# Mutations in a minibinder against a bacterial plasmid stabilization system protein

Target sequence: MKSIIIHEDAEAELWHAVDFYEDKVPGLGLDFEKSIRIALSSVQEAPKRWPKSKNGARRLLLDRFPFAIFYIEYTDFIWVIAFAHTSRKPFYWKKRIF

Starting binder: MSKEAKKLIKALKKLAKKGKSAIVIADKEDAKVLKKEFKGAKKIHIFADDKKGEEDFREYLRNMQ

This is the structural model for those sequences.
């Protein structure tokens, strides 16, 4: 299975979301982080499963949280470009492409 | 070292040379190789895709202040 590399701005989005949910309800940030890890494992298992946009990035929408994972499958690794709240402007991450 | 790990190291070295931070999730064997290669690199953070790596990743996120 291909390794994952997470863009530094996606890392910041992940941290802010975890912090936001944990502040709302103790333990909810942990639930969010766990959902992200499960989703990332699913991407590693089947990187072509989710639909590709015209930018070449694929979008995985989480079940329990209003967040999507945007990623690109390269030959040697998977590039995670965003953990995007679904209310964010489309393609705001376009400069993060490796 | 695996062929996949060598190519991953090349990509990560390019990021490190540009001063970019990155989180890497890799299988246990590749994570071990990568941790050796990037020992002392403050911006490249490597986690195995096993239960221990999940715990380390969670702790890393909690310490990002």
């Amino acid at each position: 299975m291909k390794s994952i590399i997470i863009h530094e701005d996606a890392e910041a989005e992940l941290w802010h979301a975890v912090d936001f949910y944990e502040d709302k309800v103790p333990g909810l940030g942990l639930d969010f982080e766990k959902s992200i890890r499960i989703a990332l494992s699913s991407v590693q298992e089947a990187p072509k499963r989710w639909p590709k946009s015209k930018n070449g990035a694929r979008r995985l929408l989480l079940d329990r949280f209003p967040f999507a994972i945007f990623y690109i499958e390269y030959t040697d690794f998977i590039w995670v470009i965003a953990f995007a709240h679904t209310s964010r402007k489309p393609f705001y991450w376009k400069k993060r492409i490796f | 070292m695996s062929k996949e790990a060598k190519k991953l190291i090349k990509a990560l070295k390019k990021l490190a040379k540009k001063g970019k931070s990155a989180i890497v999730i890799a299988d246990k064997e590749d994570a071990k190789v990568l941790k050796k290669e990037f020992k002392g690199a403050k911006k490249i953070h490597i986690f195995a895709d096993d239960k221990k790596g999940e715990e380390d990743f969670r702790e890393y996120l909690r310490n990002m202040q």

All structures and effects on binding were computed by a predictive model, and none was measured.

## Arginine in place of Ser21, valine in place of Leu61

In the starting binder, the first reference, loop residue Ser21 hydrogen-bonded to target Glu8 through backbone. Leu61, in helix 3, contacted target Leu14 and Trp15.

The modelled interface improved, and this mutant became the reference. Arg21 kept the backbone bond and added a salt bridge to target Glu11, while Val61 lay against target Val18 and Glu33. Charge pairing, repacking or both could have been responsible.

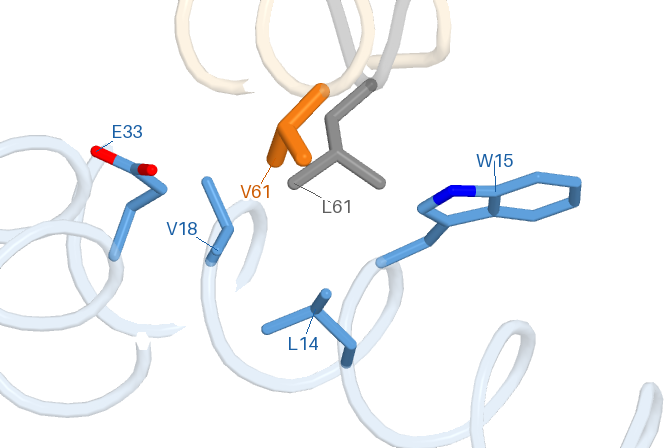
Valine in place of Leu61 near target Leu14, Trp15, Val18 and Glu33, with the old side chain gray, the new orange and target residues blue. Each close-up shows one of several predicted models, with close polar atoms joined by dashes; the description keeps to bonds found in a majority of the models.

## Leucine in place of Ala22, valine in place of Ile23

Both positions lay in binder strand 1. Ala22 grazed target Ile5 and Ile6; Ile23 paired backbones with target Ile6 and packed against it and Glu11.

A large predicted loss left the reference unchanged. Both new residues kept the old contacts, and although binder Lys7 lost its salt bridge to target Asp76, the contacts did not explain so steep a fall.

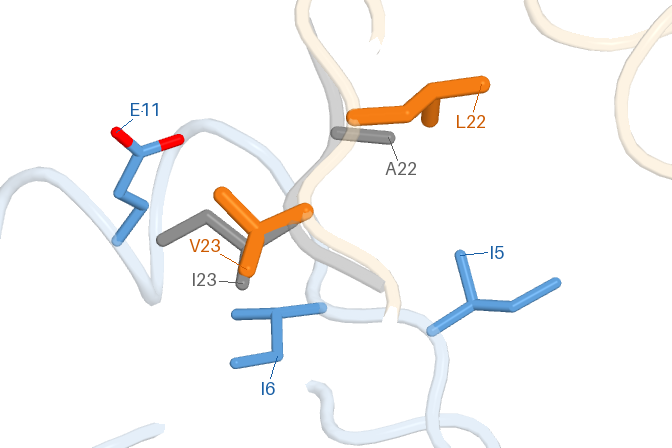
Valine in place of Ile23 and leucine in place of Ala22, with target Ile5, Ile6 and Glu11.

## Proline in place of Ile25, tyrosine in place of Val61

Strand residue Ile25 paired backbones with target Ile4 and leaned on target Arg37. Val61 touched target Val18 and Glu33.

By the model, this mutant was far less likely to bind, and it was dropped. No reliable complex emerged. Proline lacks the amide hydrogen used in strand pairing, and tyrosine may have crowded the helix contact.

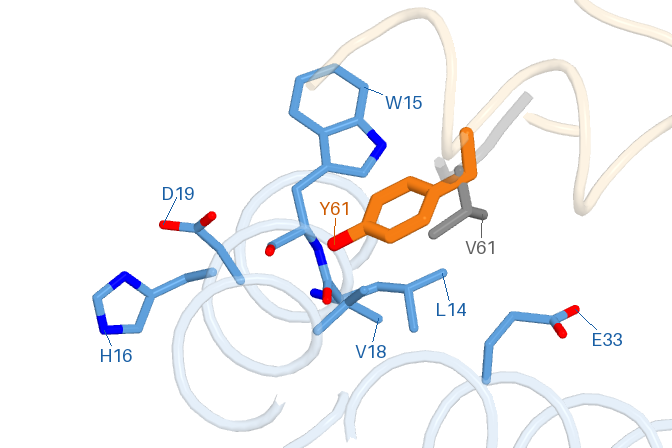
Tyrosine in place of Val61, overlaid on the reference pose near target Leu14, Trp15, Val18 and Glu33.

## Tyrosine in place of Lys20 and Arg21, phenylalanine in place of Ile23, glutamate in place of Arg62

Lys20 and Arg21 formed salt bridges with target Glu8 and Glu11, respectively. Ile23 lay on target Ile6 and Glu11, and Arg62, in helix 3, brushed target Leu30.

The set was expected to hurt greatly and was discarded. The model could not place the binder with confidence. Lost positive charge beside the target's glutamates and added aromatic bulk were both plausible causes.

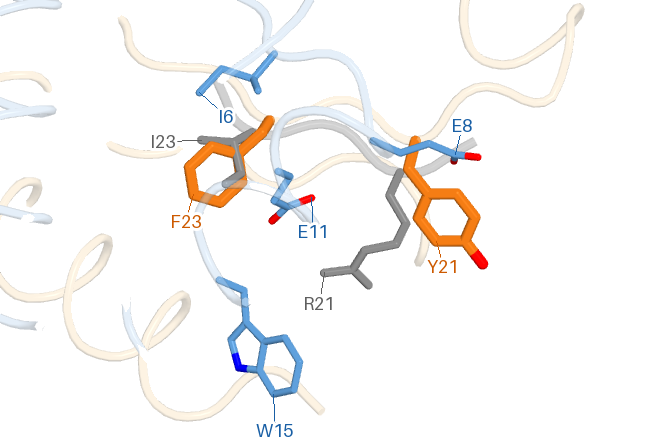
Phenylalanine in place of Ile23 and tyrosine in place of Arg21, with target Ile6, Glu8, Glu11 and Trp15.

## Arginine in place of Lys7, tyrosine in place of Ile25

Lys7, in helix 1, formed a salt bridge with target Asp76. Ile25 contacted target Ile4 and Arg37.

The modelled interface deteriorated sharply, so the reference stood. Arg7 preserved the bridge and Tyr25 the strand pairing, but the ring packed on target Ile4 instead of Arg37. That arginine also lost contacts with binder Ala48 and Phe57 and lay near the like-charged binder Arg58, suggesting a disturbance around it.

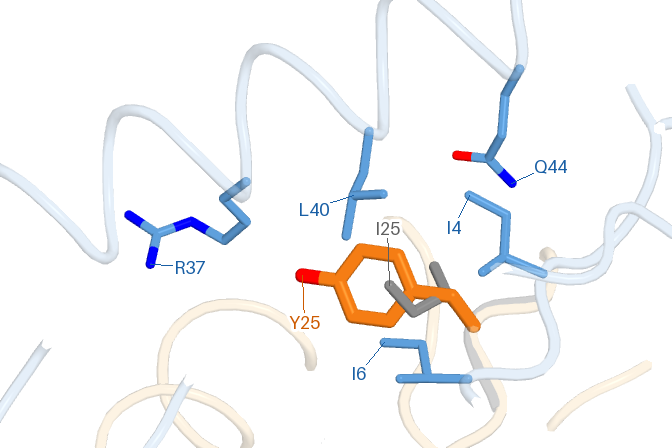
Tyrosine in place of Ile25, with target Ile4, Ile6, Arg37, Leu40 and Gln44.

## Leucine in place of Glu4, lysine in place of Arg21 and Arg58, tyrosine in place of Glu54

Glu4, in helix 1, had no steady partner, and Arg21 bridged to target Glu11. In helix 3, Glu54 touched target Arg37, and Arg58 touched target Leu30 and Glu33.

The predicted loss was large, and the mutant was set aside. Lys21 kept the bridge, Leu4 reached target Asp76, and Tyr54 met target Arg37 and Ser41. However, Lys58 approached target Arg37 just as the neighboring acid was removed, possibly causing repulsion.

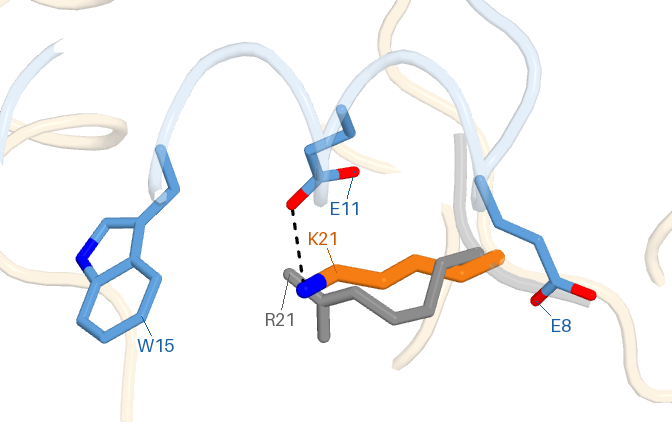
Lysine in place of Arg21, with target Glu8, Glu11 and Trp15.

## Alanine in place of Ile25, tyrosine in place of Phe57

Ile25 and Phe57, from helix 3, both rested on target Arg37; Phe57 also touched target Leu14 and Glu33.

Binding became much less likely, by the model, and neither mutation was kept. The binder's placement was uncertain. Alanine may have left a cavity, or tyrosine may have buried an unpaired hydroxyl.

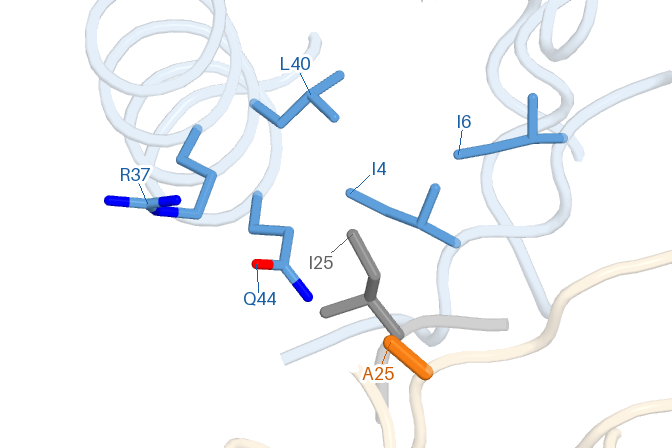
Alanine in place of Ile25, with target Ile4, Ile6, Arg37, Leu40 and Gln44.

## Leucine in place of Ala22, glutamine in place of Glu54

Ala22 lightly touched target Ile5 and Ile6, and Glu54 lay against target Arg37.

The reference stayed, as the modelled interface deteriorated badly. Leu22 reached target Trp79 and Gln54 still met target Arg37, but the bridge from binder Lys7 to target Asp76 disappeared again. Two large losses with Leu22 suggested limited room there, though it was never tested alone.

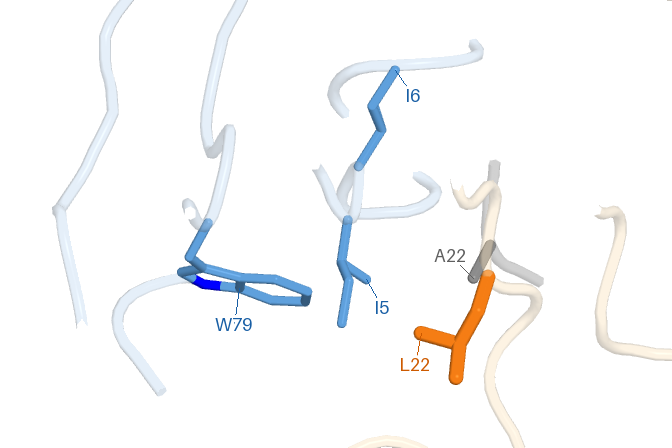
Leucine in place of Ala22, with target Ile5, Ile6 and Trp79.

## Serine in place of Leu15 and Ala22

Leu15, in helix 1, packed against target Trp79 and Phe98, while Ala22 skimmed target Ile5 and Ile6.

These mutations were expected to hurt severely and were not retained. Neither serine held a steady contact, and binder Ala11 and Leu12 lost their hold on target Phe77 and Ile5. Small polar residues probably suited this hydrophobic patch poorly.

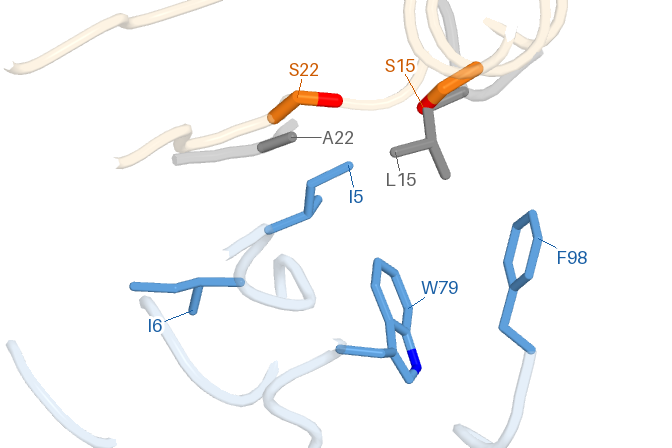
Serine in place of Leu15 and Ala22, with target Ile5, Ile6, Trp79 and Phe98.

## Tyrosine in place of Leu15, glutamine in place of Ile25

Leu15 sat on target Trp79 and Phe98, and Ile25 contacted target Ile4 and Arg37.

The result was a heavy predicted loss, with no dependable binding arrangement, and the reference remained. Tyrosine may have been too bulky, or glutamine too polar for a site that had held isoleucine.

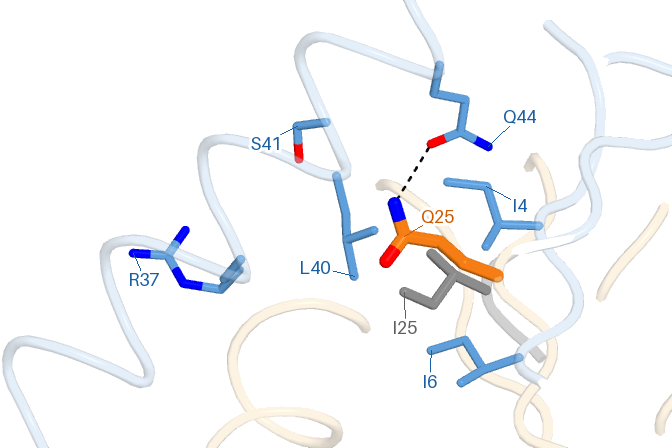
Glutamine in place of Ile25, with target Ile4, Ile6, Arg37, Leu40, Ser41 and Gln44.

## Valine in place of Leu8 and Ala11

In helix 1, Leu8 packed against target Ser3, Ile5 and Phe77, and Ala11 against target Phe77.

This mutant was more likely to bind, by the model, and became the reference. Val8 made only glancing contacts, while Val11 reached target Ile5, Phe77 and Phe98, the last no longer touched by binder Leu15. Shifting bulk one turn along the helix may have fitted the hydrophobic patch more closely.

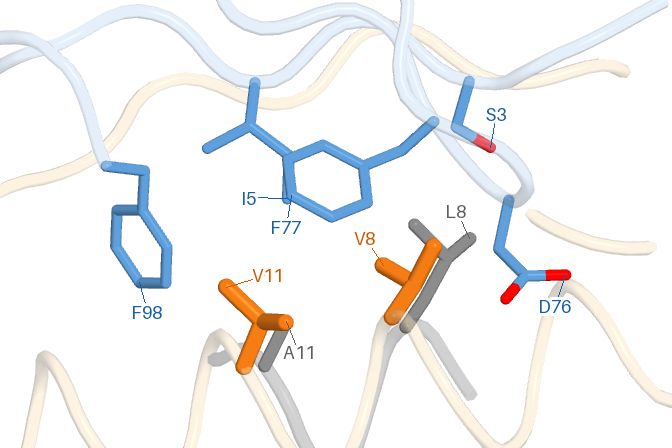
Valine in place of Leu8 and Ala11, with target Ser3, Ile5, Asp76, Phe77 and Phe98.

## Methionine in place of Val11, tryptophan in place of Gln65

Val11 touched target Ile5, Phe77 and Phe98. The terminal Gln65 grazed target Val18, Asp19 and Glu22.

The modelled interface deteriorated, and the pair was dropped. Met11 added target Trp79 to its partners, and Trp65 settled on target Val18. These extra contacts left the decline unexplained.

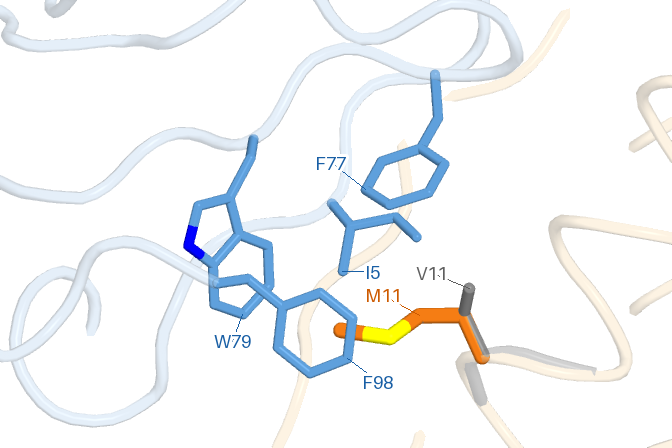
Methionine in place of Val11, with target Ile5, Phe77, Trp79 and Phe98.

## Serine in place of Arg21, phenylalanine in place of Tyr60

Arg21 bonded to target Glu8 and Glu11. Tyr60, in helix 3, hydrogen-bonded to target Glu11 and lay on target Trp15.

The prediction was essentially unchanged, as was the reference. Ser21 kept the backbone bond to target Glu8 and hydrogen-bonded to Glu11, while Phe60 stayed on target Trp15. Neither the salt bridge nor the tyrosine hydroxyl appeared essential.

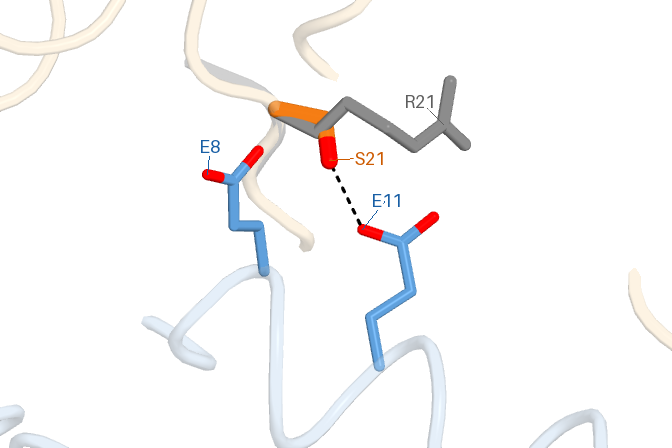
Serine in place of Arg21, with target Glu8 and Glu11.

## Isoleucine in place of Lys7, methionine in place of Leu15

Lys7 bridged to target Asp76, and Leu15 packed against target Trp79.

There was no clear predicted gain or loss, so the reference was kept. Ile7 touched target Asp76 without a bridge, and Met15 still covered target Trp79. Methionine's similar size and hydrophobicity probably let it substitute for leucine.

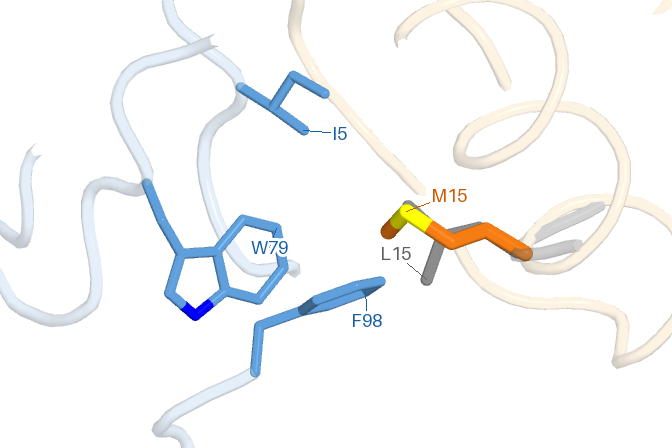
Methionine in place of Leu15, with target Ile5, Trp79 and Phe98.

## Isoleucine in place of Lys7, histidine in place of Asp49

Lys7 paired with target Asp76, and loop residue Asp49 hydrogen-bonded to target Gln44.

The modelled interface held level, and neither mutation was adopted. His49 kept that hydrogen bond and touched target Met1 and Ser41. Ile7 again only packed on target Asp76, suggesting the bridge was dispensable.

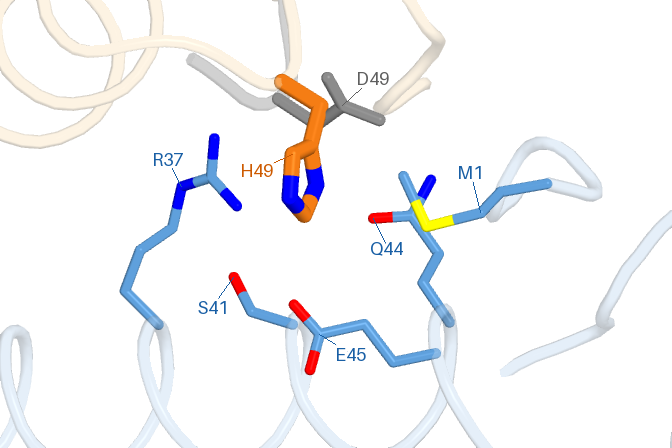
Histidine in place of Asp49, with target Met1, Arg37, Ser41, Gln44 and Glu45.

## Valine in place of Lys7, phenylalanine in place of Tyr60, methionine in place of Arg62, histidine in place of Met64

Lys7 bridged to target Asp76, and Tyr60 hydrogen-bonded to target Glu11. Tyr60 and loop residue Met64 touched target Trp15, while Arg62 brushed target Leu30.

A predicted gain made this mutant the reference. Val7 and Phe60 kept their packing but lost the polar bonds. Met62 spread across target Val18, Gly29, Leu30 and Glu33, and His64 stayed on target Trp15 while hydrogen-bonding to Asp19. These new contacts plausibly helped, although no mutation was isolated.

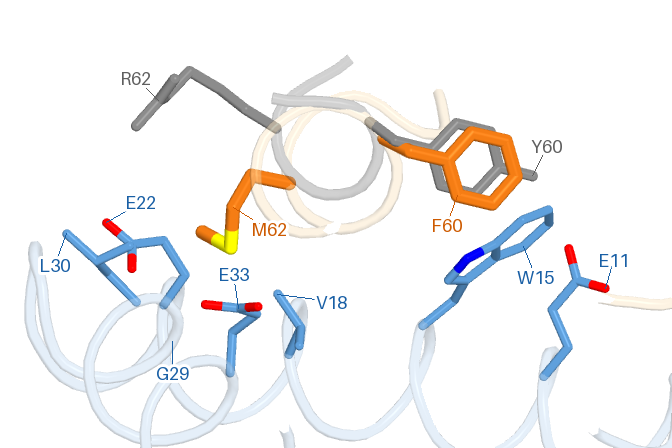
Methionine in place of Arg62 and phenylalanine in place of Tyr60, with target Trp15, Val18, Gly29, Leu30 and Glu33.

## The final design and what the target favored

The last reference was the best overall, confidently modelled and predicted to be far more likely to bind than the start. It carried Val7, Val8, Val11, Arg21, Phe60, Val61, Met62 and His64.

Final binder: MSKEAKVVIKVLKKLAKKGKRAIVIADKEDAKVLKKEFKGAKKIHIFADDKKGEEDFREFVMNHQ

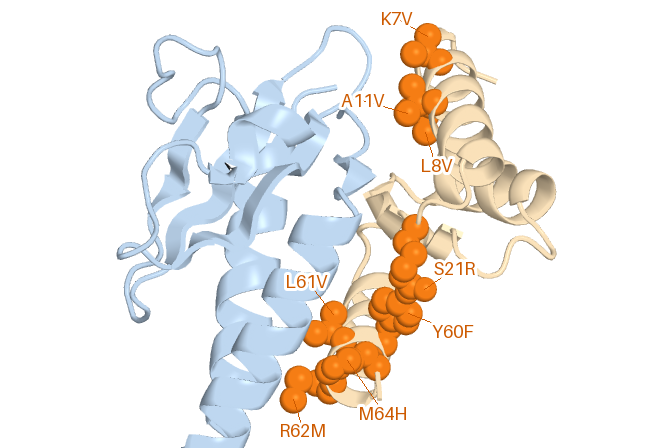
The final complex, target pale blue and binder pale orange, with side chains changed from the start as orange spheres.

The predictions favored a binder strand pairing with target Ile4 and Ile6 through Ile25 and Ile23, with a small Ala22 alongside. On helix 1, they favored moderately sized hydrophobic residues (Val11, Leu12, and leucine or methionine at 15) over target Ile5, Phe77, Trp79 and Phe98. On helix 3, they favored Glu54 and Phe57 against target Arg37, an aromatic at 60 on target Trp15, and nonpolar Val61 and Met62 around target Val18.

At the edges, the preferred design paired Lys20, Arg21, Arg58 and His64 with target Glu8, Glu11, Glu33 and Asp19, while binder positions 7, 21 and 49 tolerated changes of charge. The predictions argued against replacing Ala22, Ile23 or Ile25, putting serine or tyrosine at 15, and bringing positive charge near target Arg37, though each was seen only alongside other mutations.